Researcher: The target is a TfoX N-terminal domain-containing protein from Archaea.

Target sequence: MPSGANSLEKVRSVLPEITARKMMGEYLLYMDGILFGGIYDDRLLLKITKASSTMLKEYDSALPYDGGGEMILFSEPYDEELLKKVVMAMVPELRK

Starting minibinder: MSFEERLRRAAERFKRIVERYRRVRGVERLLRDYDKYEQFFEEFERGEALDQLSDLSPEDQEEFLRSVQRFMDRLERAVDREERSGKGGKKKKR

A model of the two together, with the target as the first chain:
């Protein structure tokens, strides 16, 4: 099922600075122009980086879609402070 | 080869796989995410998808292309299985 706008709004309430692009019925999420994750089947998935893997050790992994690469599932209910910290740590790692 | 041309070749492959299966049954039931890829390639043909991907870094472009190729491989294998199970047999004209 495609991801709904309510899922995007939940993430934006925590990270108001992100931008989103709709692709394949899902959302690609950008912070400072850097793709850090997405919303896939109403799930917030984050790229695996040194920061995200270290800070989210207890979080499960998931595939965004058939054929996609493994990501970290940031499951609800959102730990909002953690989400802010991890995304801000990921952005410098992903900026080349 | 450019990202756009690589994506165009992927779209052509997708069409060929789908056309093989349409002669037997609907392909949308073979893999969970078929409809997402179909929608994407329809948007690509309308010139609407490349803007969605314009912000991808070269690394992200490569990962997307790999994801597409992995999906196509899985779809093609699923189509092959359907054809061998007898669902790909000829249908009489009526």
């Amino acid at each position: 099922m495609p991801s709904g706008a309510n899922s995007l709004e939940k993430v934006r309430s925590v990270l108001p600075e992100i931008t989103a692009r709709k692709m394949m019925g899902e959302y690609l999420l950008y912070m400072d122009g850097i793709l850090f994750g997405g919303i896939y089947d109403d799930r917030l998935l984050l790229k695996i980086t040194k920061a995200s893997s270290t800070m989210l050790k207890e979080y499960d992994s998931a595939l965004p879609y058939d054929g996609g690469g493994e990501m970290i599932l940031f499951s609800e209910p959102y730990d909002e402070e953690l989400l802010k910290k991890v995304v801000m740590a990921m952005v410098p790692e992903l900026r080349k | 080869m450019s990202f756009e041309e690589r994506l165009r070749r992927a779209a052509e492959r997708f069409k060929r796989i789908v056309e093989r299966y349409r002669r037997v049954r609907g392909v949308e039931r073979l893999l969970r995410d078929y409809d997402k890829y179909e929608q994407f390639f329809e948007e690509f043909e309308r010139g609407e998808a490349l803007d969605q991907l314009s912000d991808l870094s070269p690394e992200d472009q490569e990962e997307f292309l790999r994801s597409v190729q992995r999906f196509m491989d899985r779809l093609e294998r699923a189509v092959d299985r359907e054809e061998r199970s007898g669902k790909g047999g000829k249908k009489k004209k009526r």

Modeller: All structures and binding effects here are computational predictions, not laboratory measurements.

Researcher: What does Q39S/L56V/S67Q do to the starting design, our reference? Binder Gln39 in helix 2 grazes target Gly25, loop residue Leu56 brushes target Leu28, Tyr30 and Leu35, and Ser67 in helix 4 hydrogen-bonds to the target's Gly67 backbone.

Modeller: It ranks far lower, with no reliable binding arrangement. Glutamine may be too long beside the target's glycine-rich loop, but the three effects cannot be separated.

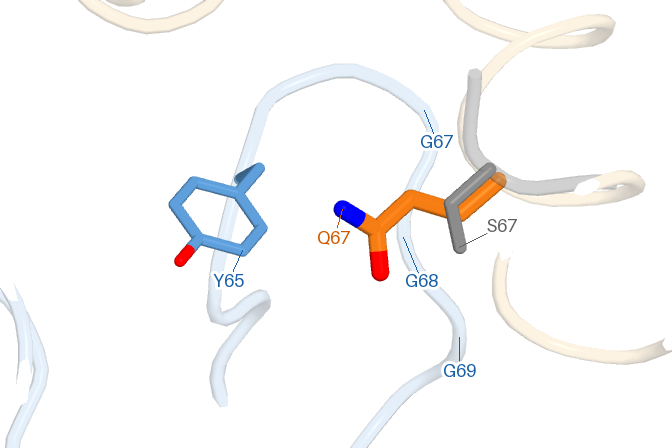
S67Q is shown with target Tyr65 and Gly67 to Gly69, with the old side chain gray, the new one orange and target residues blue. These views use one predicted model apiece and draw its polar contacts as dashes; the text goes by what most predictions agree on, which may be fewer bonds.

Researcher: And Y37H/D60Y/R70F? Binder Tyr37 in helix 2 rests against target Met24 and Tyr65 and hydrogen-bonds to the Asp66 backbone. In helix 4, Asp60 meets target Leu35 and Lys47, while Arg70 bonds to the target's Gly67 backbone.

Modeller: This variant ranks much worse, and its placement is uncertain. Removing the salt bridge between binder Asp60 and target Lys47 is one plausible cost.

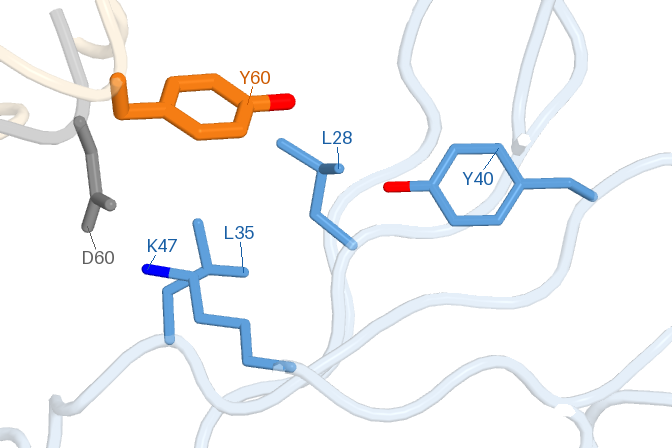
D60Y is shown with target Leu28, Leu35, Tyr40 and Lys47.

Researcher: Y37F/L53F/D60S alters two of those positions, plus binder Leu53 in helix 3, which lies against target Met23.

Modeller: It is expected to reduce affinity sharply, and no dependable complex emerges. Serine cannot keep the salt bridge, and phenylalanine might crowd target Met23.

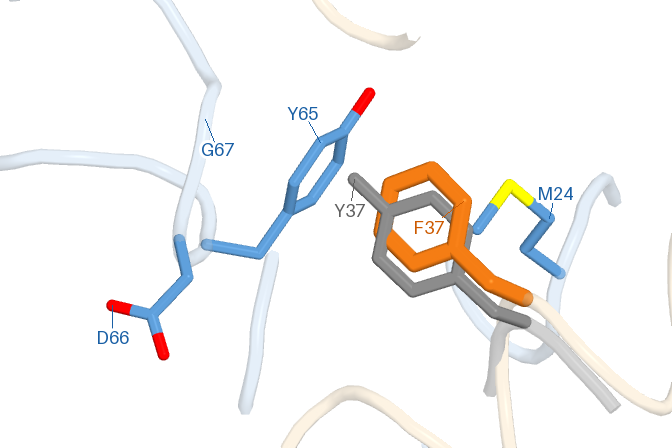
Y37F is shown with target Met24, Tyr65, Asp66 and Gly67.

Researcher: What about S67G alone, at the serine bonded to the target's Gly67 backbone?

Modeller: The ranking is essentially unchanged, so the reference stays. The glycine only skims target Asp66, Gly67 and Gly68, suggesting that the serine's hydrogen bond is dispensable.

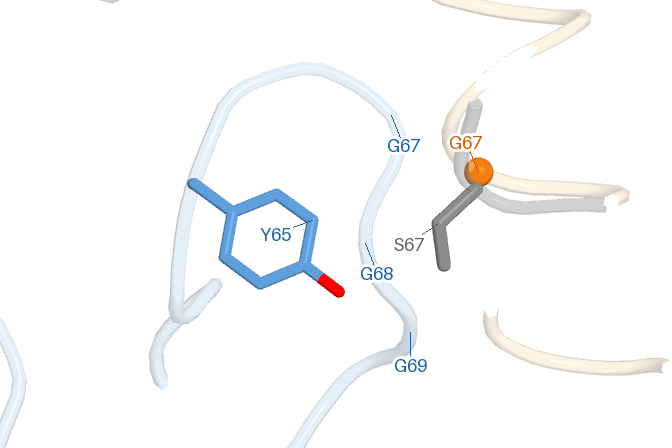
S67G is shown with target Tyr65 and Gly67 to Gly69.

Researcher: How does F40Y/D51N/D55E fare? Binder Phe40 in helix 2 sits against target Met23 and Met24, and Asp51 in helix 3 grazes target Arg21. Loop residue Asp55 forms a salt bridge with that arginine and touches target Tyr30.

Modeller: It ranks far worse, without a trustworthy docking position. A hydroxyl may suit the nonpolar methionines poorly, or the longer glutamate may misalign the salt bridge.

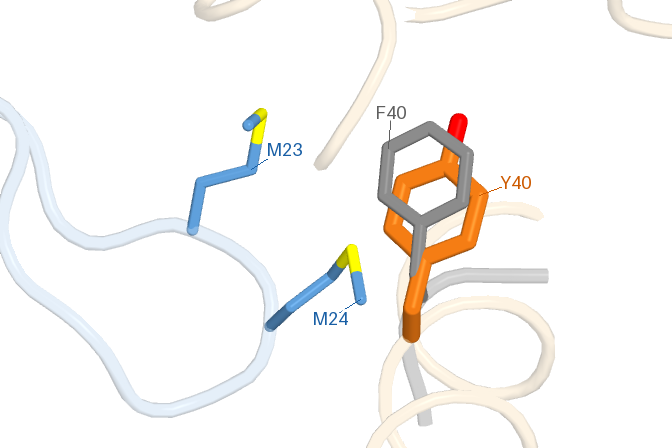
F40Y is shown with target Met23 and Met24.

Researcher: And Y37F/Q39R/Q52N? Binder Tyr37 contacts target Met24, Tyr65 and Asp66, and Gln39 grazes target Gly25. Gln52 in helix 3 lightly touches target Arg21 to Met24, Leu28 and Tyr30.

Modeller: This ranks better and becomes the reference. Binder Phe37 keeps the ring's packing without its hydrogen bond, Arg39 lies against target Met24, and Asn52 meets target Lys22 and hydrogen-bonds to its backbone. Binder Ser67 switches its bond to target Tyr65. The shorter amide may fit the target strand better while arginine's long chain covers the methionine, but neither effect is isolated.

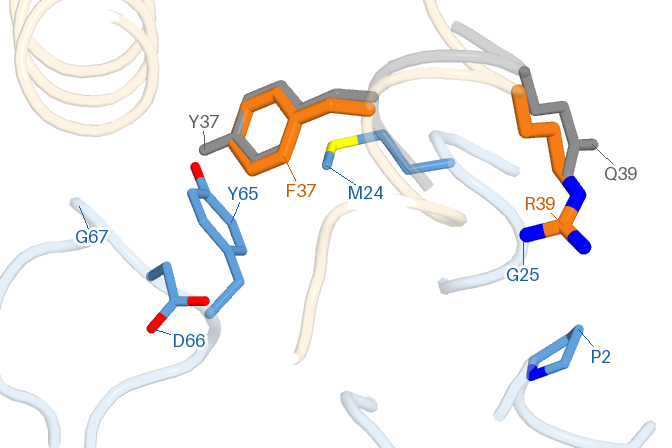
Y37F/Q39R is shown with target Met24, Gly25, Tyr65 and Asp66.

Researcher: What follows from K36N/F37M/F71R? Binder Lys36 in helix 2 touches target Met24 and forms salt bridges with Glu26 and Asp41. Phe37 meets target Met24 and Tyr65, and Phe71 in helix 4 skims target Asp66 and Gly67.

Modeller: The variant ranks far lower and cannot be placed reliably. Asparagine lacks lysine's charge and reach, so lost salt bridges probably contribute, perhaps alongside the two missing rings.

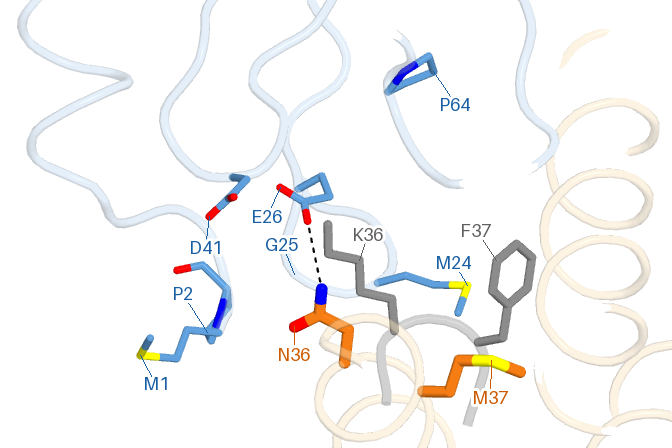
K36N/F37M is shown with target Met24, Glu26 and Asp41.

Researcher: What about D55A, at the binder aspartate that meets target Arg21 and Tyr30?

Modeller: It is expected to reduce affinity greatly. Alanine touches target Arg21 but loses the salt bridge and the Tyr30 contact. Binder Lys36 and Asn52 also lose some packing, and Ser67 returns to its earlier partner. The charge pair appears to anchor this side of the interface.

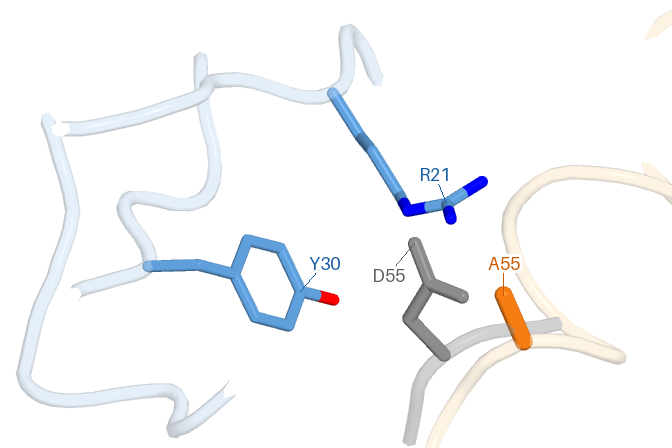
D55A is shown with target Arg21 and Tyr30.

Researcher: And N52D? Binder Asn52 rests against target Lys22 and bonds to its backbone.

Modeller: That ranks much worse. Aspartate keeps the packing but loses the hydrogen bond, probably because its side chain cannot donate one as an amide does. Binder Lys36 also stops packing against target Glu26, as does Arg39 against target Met24.

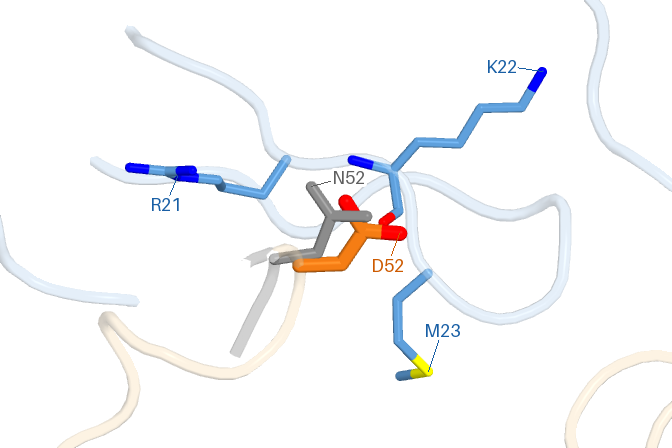
N52D is shown with target Arg21, Lys22 and Met23.

Researcher: R39G replaces the binder arginine lying against target Met24. What happens?

Modeller: It ranks far lower, with no convincing complex. Glycine removes that packing and may also loosen helix 2 through its flexibility.

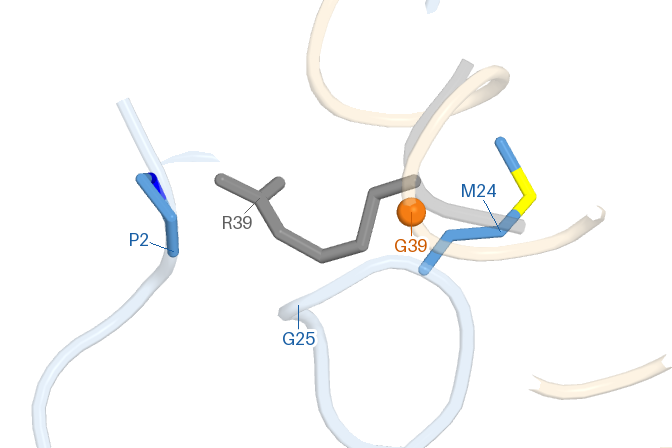
R39G is shown with target Pro2, Met24 and Gly25.

Researcher: How about D33S? Binder loop residue Asp33 touches target Tyr65 and Asp66, makes backbone hydrogen bonds with the latter, and sits near the negative charges of target Asp41 and Asp66.

Modeller: This change is expected to enhance affinity and joins the reference. Serine keeps the packing and backbone bonds and adds a hydrogen bond to the target's Asp66 side chain. That bond and the relief of repulsion seem to outweigh losing the salt bridge from binder Arg74 to target Asp66.

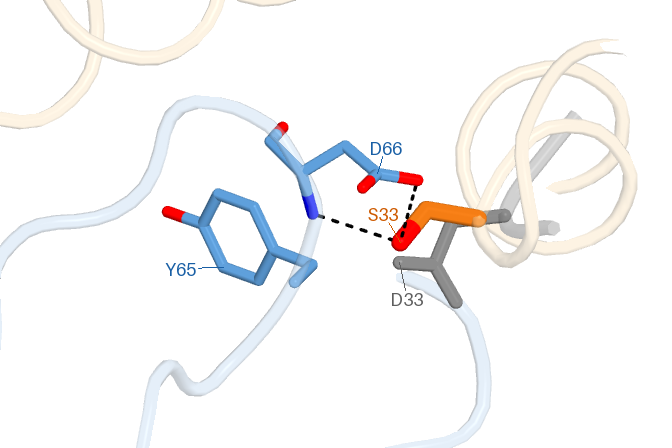
D33S is shown with target Tyr65 and Asp66.

Researcher: And S33L/D51V/R70Y? Binder Ser33 bonds to target Asp66, Asp51 grazes target Arg21, and Arg70 bonds to the target's Gly67 backbone.

Modeller: It ranks far worse, leaving the binding arrangement unresolved. Leucine has no hydroxyl to offer target Asp66 and may crowd the loop, though the other changes could matter too.

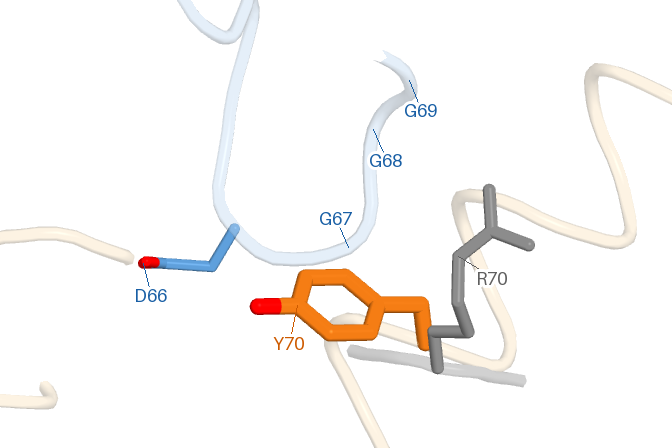
R70Y, overlaid on the earlier design's pose, is shown with target Asp66 to Gly69.

Researcher: What does D55A do in this reference, where binder Asp55 still meets target Arg21 and Tyr30?

Modeller: Again it ranks much lower. Alanine merely rests against target Arg21, and binder Lys36, Phe40 and Asn52 each lose some packing. The repeated result supports an anchoring role for the aspartate.

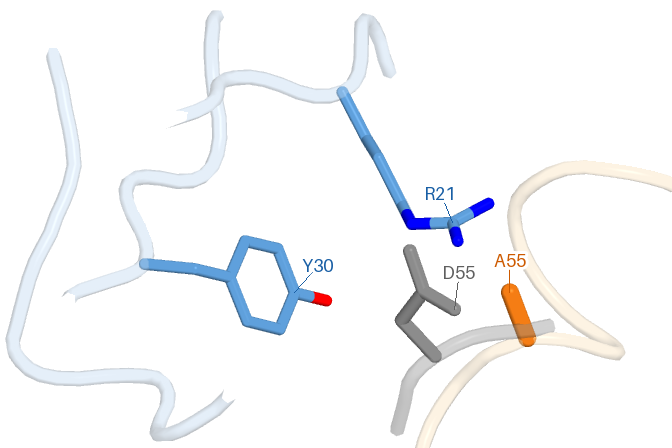
D55A is shown with target Arg21 and Tyr30.

Researcher: What about S33D/F37Y/D51S? Binder Ser33 bonds to target Asp66, Phe37 lies against target Met24 and Tyr65, and Asp51 brushes target Arg21.

Modeller: The combination is expected to reduce affinity substantially. Binder Tyr37 regains its hydrogen bond and Arg74 its salt bridge, both with target Asp66, while Ser51 remains peripheral. However, binder Asp33 again sits near target Asp41 and Asp66. That repulsion probably contributes, although it may not explain the whole drop.

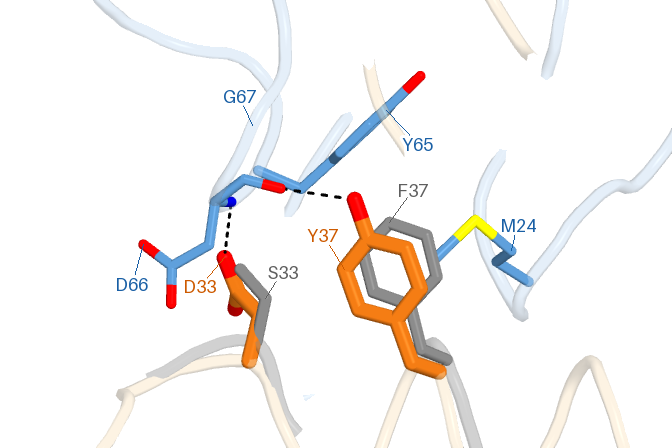
S33D/F37Y is shown with target Met24, Tyr65, Asp66 and Gly67.

Researcher: S33T/F37H/E43K replaces the same serine and phenylalanine, plus binder Glu43 in helix 2, which skims target Met24.

Modeller: It ranks far lower, and no credible placement emerges to explain why. Histidine may be too polar for target Met24 and Tyr65, or branched threonine may fit the loop poorly.

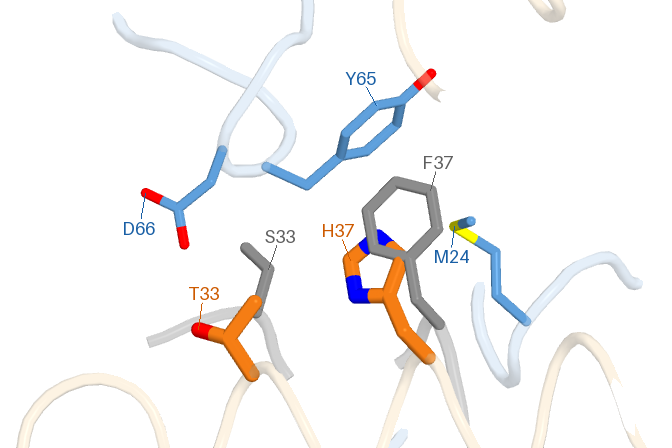
S33T/F37H, overlaid on the earlier design's pose, is shown with target Met24, Tyr65 and Asp66.

Researcher: And S33A/L53Y/L56I? Binder Ser33 bonds to target Asp66, Leu53 now only grazes target Met23 and Leu28, and Leu56 brushes target Leu28, Tyr30 and Leu35.

Modeller: This ranks much worse, with contacts too uncertain to read. The missing serine hydroxyl could matter, as could the new shapes at the two leucine positions.

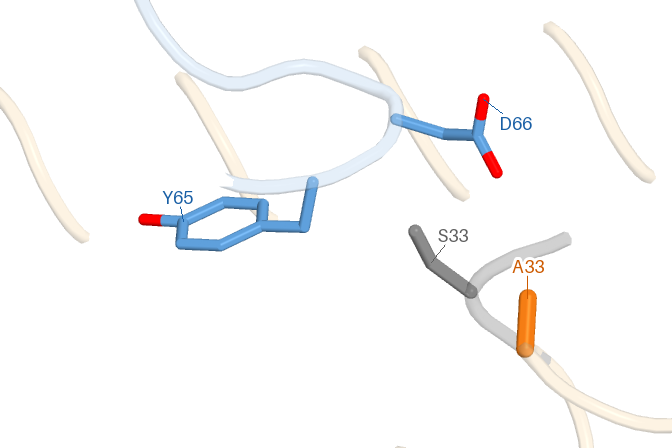
S33A, overlaid on the earlier design's pose, is shown with target Tyr65 and Asp66.

Researcher: Which design ranks highest overall?

Modeller: The one carrying D33S/Y37F/Q39R/Q52N, which ranks far better than the start and has a confidently predicted interface.

Its sequence: MSFEERLRRAAERFKRIVERYRRVRGVERLLRSYDKFERFFEEFERGEALDNLSDLSPEDQEEFLRSVQRFMDRLERAVDREERSGKGGKKKKR

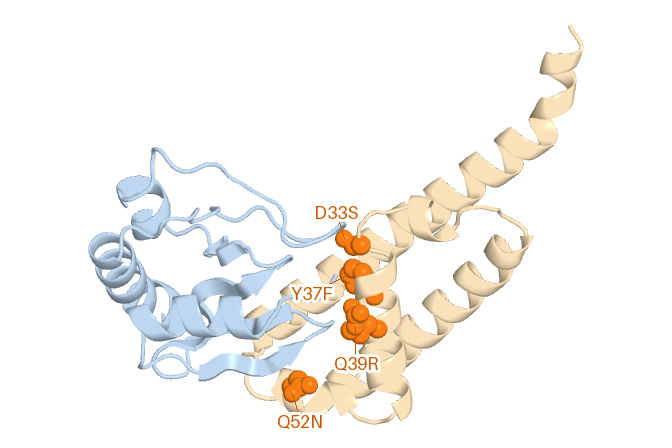
The whole complex shows the target in pale blue and the binder in pale orange, with the D33S/Y37F/Q39R/Q52N side chains as orange spheres.

Researcher: What does this target want from a binder?

Modeller: The predictions favor nonpolar cover over target Met23 and Met24, supplied by binder Phe37, Phe40 and Phe64 and the long chain of Arg39. Around that patch they favor complementary charges, most clearly binder Asp55 against target Arg21. Binder Lys36 pairs with target Glu26 and Asp41, and binder Asp60 with target Lys47, though support for those comes only from combined changes.

They also favor small, neutral hydrogen-bonding side chains: asparagine at binder position 52 for the target's Lys22 backbone, and serine at 33 for target Asp66. Binder position 67 tolerates glycine. The changes to avoid are aspartate at binder position 33 or 52, glycine at 39 and loss of the aspartate at 55, and, less certainly, more polar rings against the target's methionines.